The target was right origin-binding protein, a transcription regulator from Enterobacterales; the sequence used may represent just one of its domains.

Target sequence: MTTQQYDHLIVTDLVNWIESHIDDKLLIDDVSRQSGYSKWHIQRKFKAVTGKTIASYIRNRKLTRAALALRKTDRRVLDIALSCGFDNQQTFTRMFRKRFGIAPGLYRANADASAQNFIYPI

Starting nanobody (VHH) sequence: EVQLVESGGGLVQPGRSLTLSCAASGFFFSIYAAGWYRQAPGKQRELVAAIIGGETLYADSVKGRFTISRDNAKNSIYLQMNSLRPEDTALYYCARNEYPGGKQYIVWGQGTQVTVSS

Modelled complex:
């Protein structure tokens, strides 16, 4: 097994672990401990394999879960933001807009206008 | 180099089943939203099924008949198509989806033809 193949297995296992704990507060220390590598080594492996930082991956996953909740529920935007681990609606809105190109309220309101059969990002 | 290679299409009779496969190279499916689209002649390409982390989504027209799955060890996704109907006839594309900079970006495979006819 090559080093590249081994790194792919490690990162894949870590991603599976992150997905099963996505509702938890995940710190880089927790990820490092789970992986068995130092923070710097696992960050490097993750970036090399995925092209993303671990923090960016987790944040993007939480934003996609929020996007699904906006489309599938009537919950208030603030409540969705808080349940996804954001401190306040303003920070959530800024990051959501950066990720999806529009604000959360407009994203929900445009569900019919965005019936272009989007696959949500991870 | 990023590549998606579909297989498993063919000609089948109504009511039969097919399994489509898509193998990825140059990236990992486990960290991207991925799925299957289809395009019938004269129609727009439409989402059939998607897998996003541990969650799945289906078009209403295929719900209950089609199942998407992912095998991270083989870096592949699959579409199990049961109870096929003539309206399922289309070119089926494997896709990886991302929103870099707030705009949708999809990497497409070349497609595999599914034809359902008596």

The site on the target was mostly helical. It included a largely nonpolar patch around V11, V15, T50 and Y57, the basic residues K52, R61, R65, K98 and R99, and a hydrophobic tail from I119 to I122. Residues are numbered sequentially along each chain, not by an antibody scheme. Every structure and every change in binding described here came from a computer prediction, and none was measured at the bench.

The first design changed the binder's S to T at position 30, in CDR1, and Y to F at position 99, in CDR3, and it scored below the start. One substitution added a methyl group and the other removed a hydroxyl. Neither this design nor the start could be placed reliably on the target, so contacts offered no explanation.

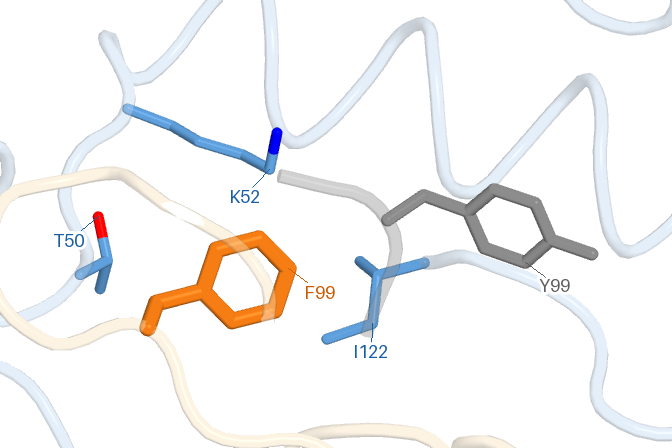
Y to F at position 99 near target T50, K52 and I122, with the old binder laid onto the new pose (old side chain gray, new one orange, target residues blue). In every panel, a dashed line is a polar contact in that particular model; only those that persist from model to model count as bonds in the text.

With Y to F at position 32, in CDR1, predicted affinity was lower than for the start. The ring stayed and only its hydroxyl went, but the binder's placement was again too uncertain to interpret. The start remained the incumbent.

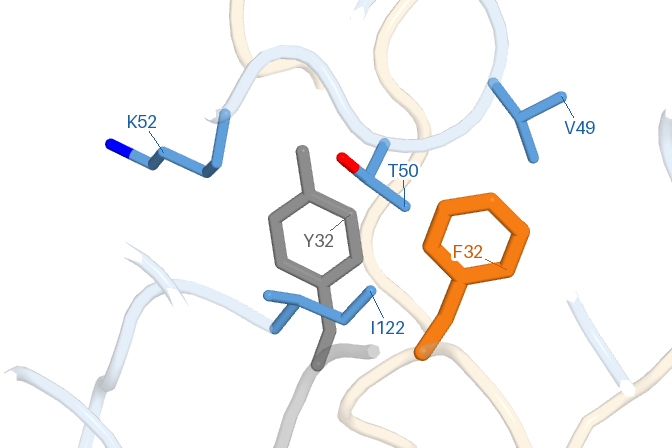
Y to F at position 32, with target V49, T50, K52 and I122.

I to V at position 31, also in CDR1, scored far above the start and became the incumbent. The binder now took up a well-defined position, with V31 nestled against target V15, T50, K52 and Y57. Valine is branched and nonpolar like isoleucine but one carbon smaller, which suggested that this patch had little room to spare.

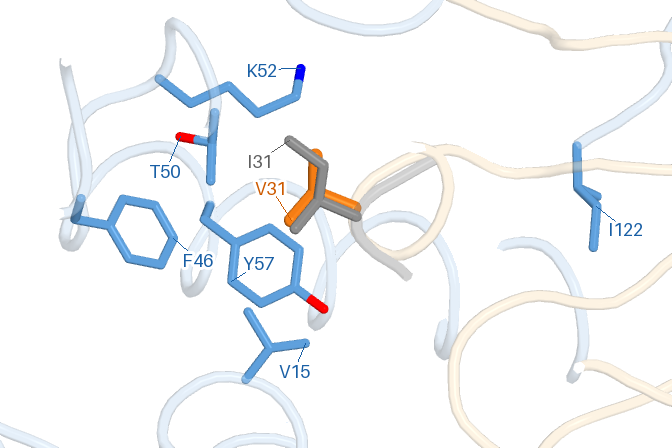
I to V at position 31 among target V15, F46, T50, K52 and Y57.

Next came Y to G at position 32 with N to T at position 97, in CDR3, a design far less likely to bind, by the model. In the incumbent, Y32 lay against target K52, while N97 touched target I122 and hydrogen-bonded to its backbone. The variant had no dependable placement. Removing the ring or replacing the amide could each have been responsible.

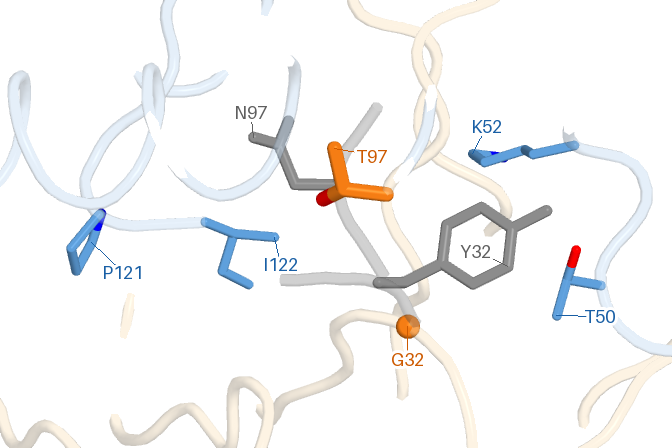
Y to G at position 32 and N to T at position 97, with target T50, K52, P121 and I122.

Combining V to W at position 31 with I to L at position 52, in CDR2, gave far lower predicted affinity. The binder's V31 had sat in the patch around target V15 and Y57, and its I52 against target R61; afterwards the arrangement of the complex was uncertain. An indole was probably too large where even isoleucine seemed to fit poorly, although the leucine may have contributed.

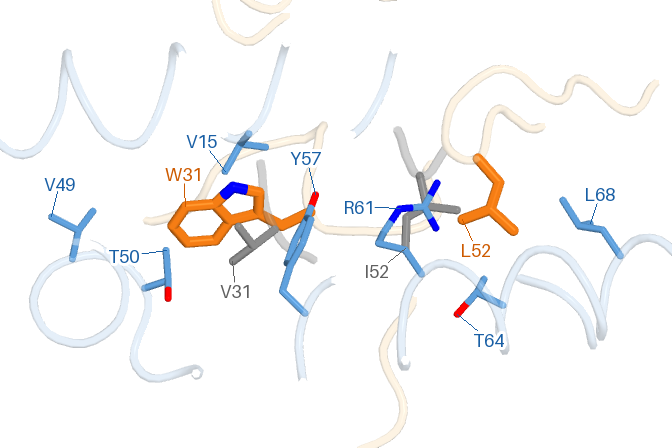
V to W at position 31 and I to L at position 52, with target V15, T50, Y57 and R61.

A design carrying G to A at position 53, in CDR2, and Y to R at position 99 scored far below the incumbent. G53 had grazed target E19 and R61, and Y99 had rested on target R99 and F100, whereas the variant could not be positioned with confidence. An arginine beside the target's own arginine would invite repulsion, but alanine might also have crowded or strained CDR2.

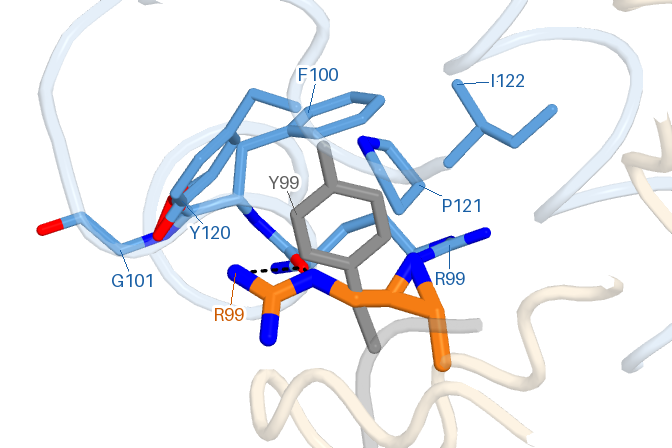
Y to R at position 99, with target R99, F100, Y120 and I122.

Y to R at position 99 was then paired with I to R at position 106, also in CDR3, and predicted affinity was far lower than the incumbent's. I106 had made no consistent contact with the target, and the variant found no convincing position. Both designs with arginine at 99 had now fared badly, casting suspicion on a positive charge beside target R99 and F100, though it was never tested alone.

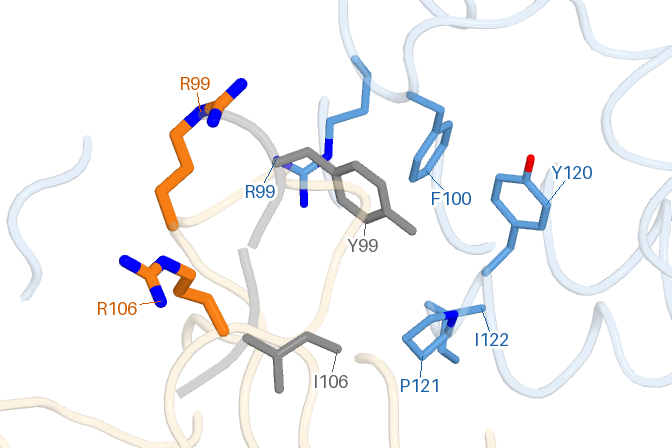
Y to R at position 99 and I to R at position 106, laid onto the earlier design's pose, with target R99, F100 and Y120.

V to I at position 31 together with G to A at position 102, in CDR3, made binding far less likely, by the model. G102 had only skimmed target K98 through G101. This design amounted to the start plus one alanine, and like the start it lacked a reliable placement. Giving up valine's fit against target V15 and Y57 was probably enough to explain that, leaving the alanine's effect unknown.

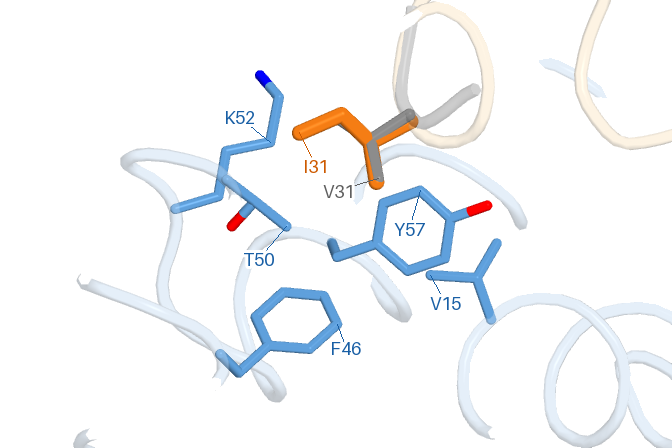
V to I at position 31, laid onto the earlier design's pose, with target V15, F46, T50, K52 and Y57.

On its own, V to T at position 31 scored far below the incumbent, and the well-defined complex was lost. Threonine has nearly the shape of valine, with a hydroxyl in place of one methyl. Burying that hydroxyl against target V15 and Y57 would mean stripping away its water, so the patch appeared to require nonpolar character as well as small size.

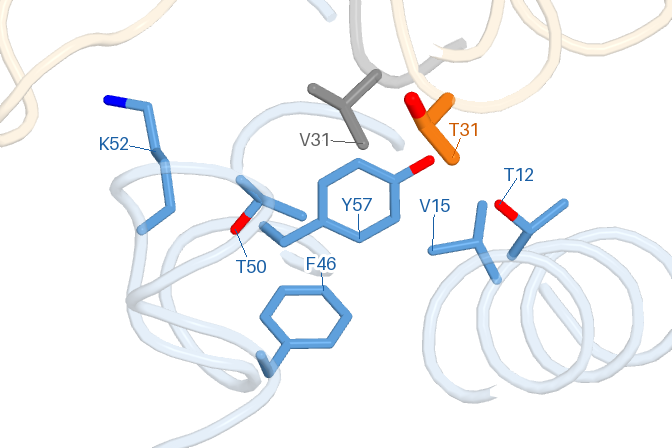
V to T at position 31 among target T12, V15, F46, T50 and Y57.

For E to S at position 98, in CDR3, predicted affinity was far lower. The binder's E98 had formed salt bridges with target K52 and R99, whereas the short, neutral serine made no lasting contact. Elsewhere, binder E55 came away from target L68. The acid had probably helped to hold CDR3 against this basic surface.

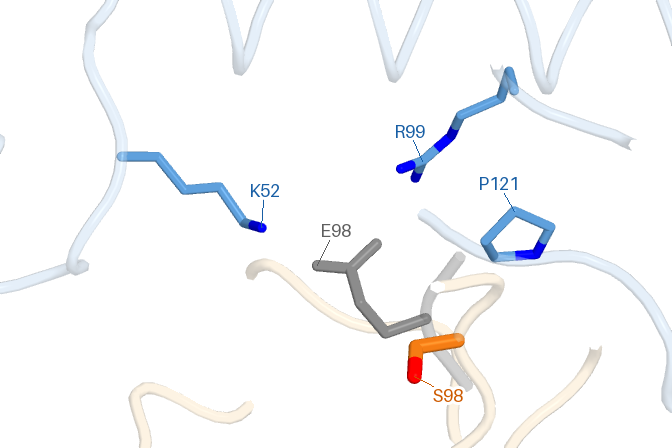
E to S at position 98, with target K52, R99 and P121.

The design with A to L at position 50, in CDR2, scored below the incumbent. Alanine had sat against I122, the target's last residue, but leucine kept no regular contact, and binder E55 again lost touch with target L68. Extra hydrophobic bulk bought nothing here, perhaps because only a small side chain could fit beside the tail.

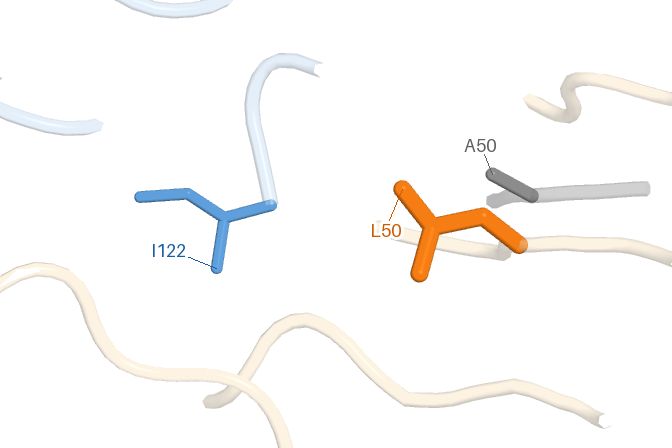
A to L at position 50, with target I122.

G to D at position 102 left the nanobody less likely to bind, by the model. The aspartate only brushed target K98 and R99, forming no salt bridge despite their opposite charge. The binder shifted, bringing its Y37 onto target I119, but its Y32 left target K52, its E55 left target L68, and its N72 lost a hydrogen bond to target N16. Glycine's backbone freedom may have mattered more than an added charge.

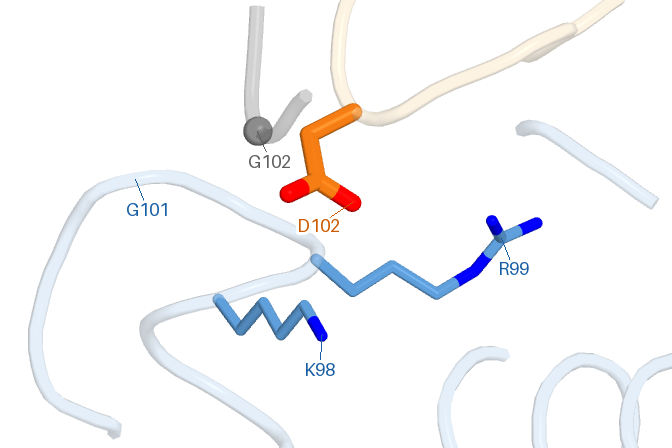
G to D at position 102, with target K98, R99 and G101.

E to D at position 55, in CDR2, gave higher predicted affinity, and this design, which retained V31, became the incumbent. Glutamate had formed a salt bridge with target R65; aspartate paired with both R61 and R65 while staying against L68. The binder also moved along the target's tail: its A33, Y37 and I52 met target P121, I119 and Y120, respectively, while its A33 and A50 left target I122 and its I52 no longer leaned on target R61. The shorter acid seemed better placed between the arginines.

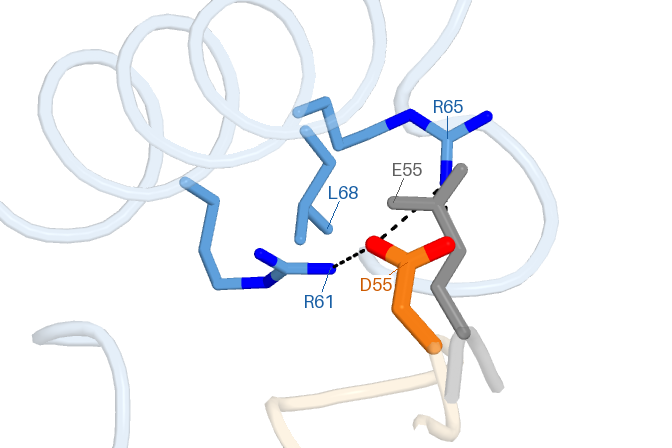
E to D at position 55, with target R61, R65 and L68.

Tested alone, Y to G at position 32 scored far below the new incumbent. Y32 had been only lightly in touch with target T50, K52 and I122, and glycine kept a glancing contact with I122. However, the binder shifted and its F28 lost contact with target V11, T12 and V49. The tyrosine may therefore have supported the shape of CDR1, a role its own contacts understated.

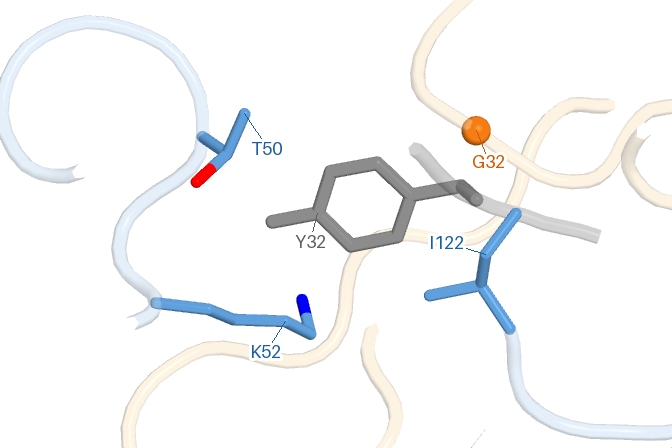
Y to G at position 32, with target T50, K52 and I122.

After G to H at position 54, in CDR2, predicted affinity was essentially unchanged, and the incumbent stayed. Histidine preserved the backbone hydrogen bond to target E19 and also lay against that residue. Binder A33 and Y99 gained contacts with target I122 and R99, respectively, while binder N72 lost its hydrogen bond to target N16. The gains and the loss may simply have cancelled.

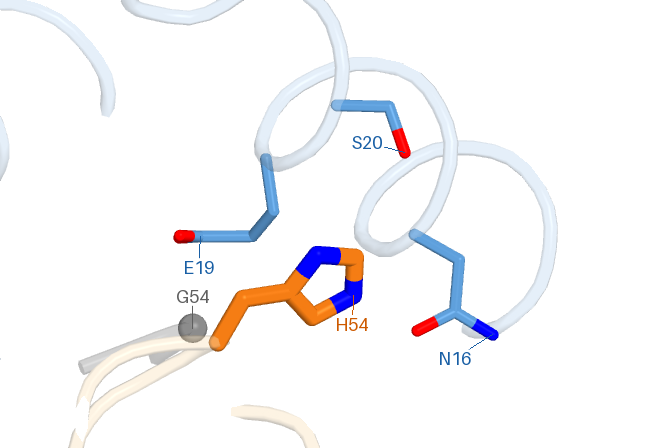
G to H at position 54, with target N16, E19 and S20.

G to K at position 54 combined with P to S at position 100, in CDR3, scored far above the incumbent, and both were carried forward. K54 gave up the backbone hydrogen bond and merely grazed target E19 and R61. S100 lightly touched target K98 and R99, where proline had made no persistent contact. As the binder resettled, its A33 and A50 returned to target I122 and its framework L47 met target Y120. In exchange, its A33 left target P121, its Y37 left target I119, and its I52 lost a backbone hydrogen bond to target R61. These contacts did not readily explain so large a gain. Removing proline might have relaxed CDR3, but neither substitution was tried alone, so the credit belonged to the pair.

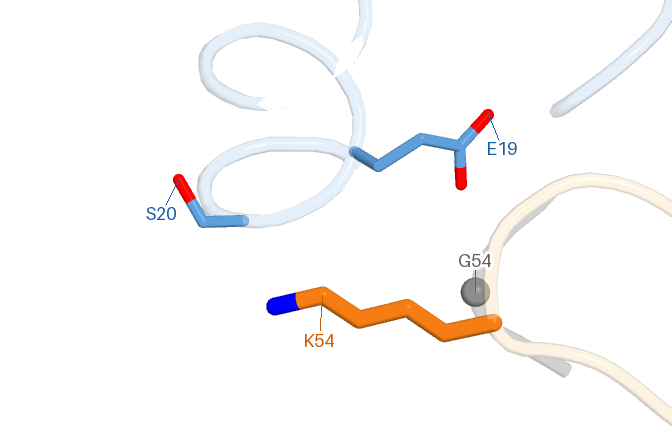
G to K at position 54, with target E19 and S20.

Y to W at position 99 produced a design about as likely to bind as the incumbent, by the model, and it was not kept. Tryptophan did what tyrosine had done: it lay against target R99, F100 and I119, hydrogen-bonded through its backbone to target R99, and made a hydrogen bond to the backbone of target Y120. Either aromatic side chain, each bearing a hydrogen-bond donor, apparently served.

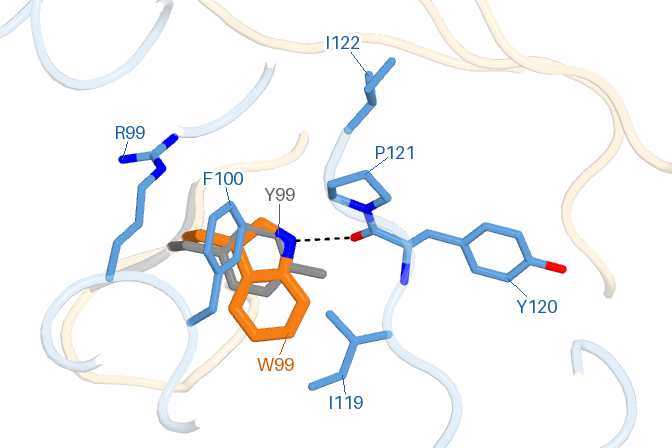
Y to W at position 99, with target R99, F100, I119 and Y120.

The best design of the series carried I to V at position 31, G to K at position 54, E to D at position 55 and P to S at position 100. It scored far above the start, and its interface was predicted with confidence.

Final sequence: EVQLVESGGGLVQPGRSLTLSCAASGFFFSVYAAGWYRQAPGKQRELVAAIIGKDTLYADSVKGRFTISRDNAKNSIYLQMNSLRPEDTALYYCARNEYSGGKQYIVWGQGTQVTVSS

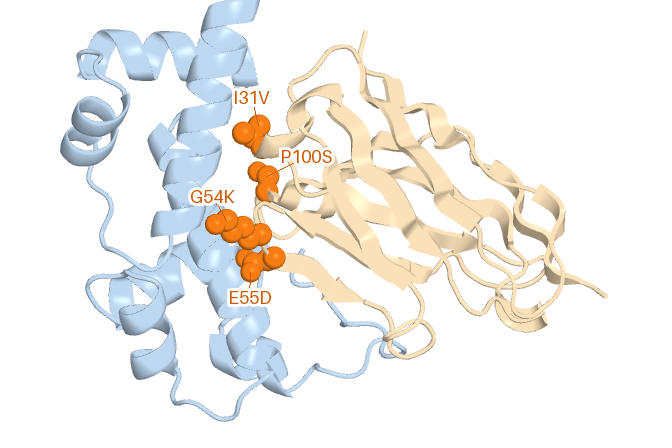
The whole final complex, with the target pale blue, the binder pale orange and the side chains that differ from the start as orange spheres.

Taken together, the predictions favored a close nonpolar fit in CDR1, with binder F28 spread over target H8, V11, T12, V49 and T50, and a small hydrophobic valine at 31 against target V15 and Y57, backed by tyrosine at 32. They favored acids where salt bridges could form, with binder D55 engaging target R61 and R65 and binder E98 facing target K52. The target's tail was held by the binder's nonpolar A33, L47, A50, I52 and L57 and by a hydrogen bond from its N97. In CDR3, tyrosine or tryptophan suited position 99, while glycines 101 and 102 hydrogen-bonded to the target's backbone around K98. Lysine at 54 and serine at 100 were favored as a pair.

The predictions argued against a larger or polar residue at binder position 31, glycine at 32, leucine's bulk at 50, loss of the acid at 98, aspartate at 102 and, less certainly, arginine at 99. As modelled, this target wanted nonpolar side chains sized to its surface and acids placed to pair with its basic residues.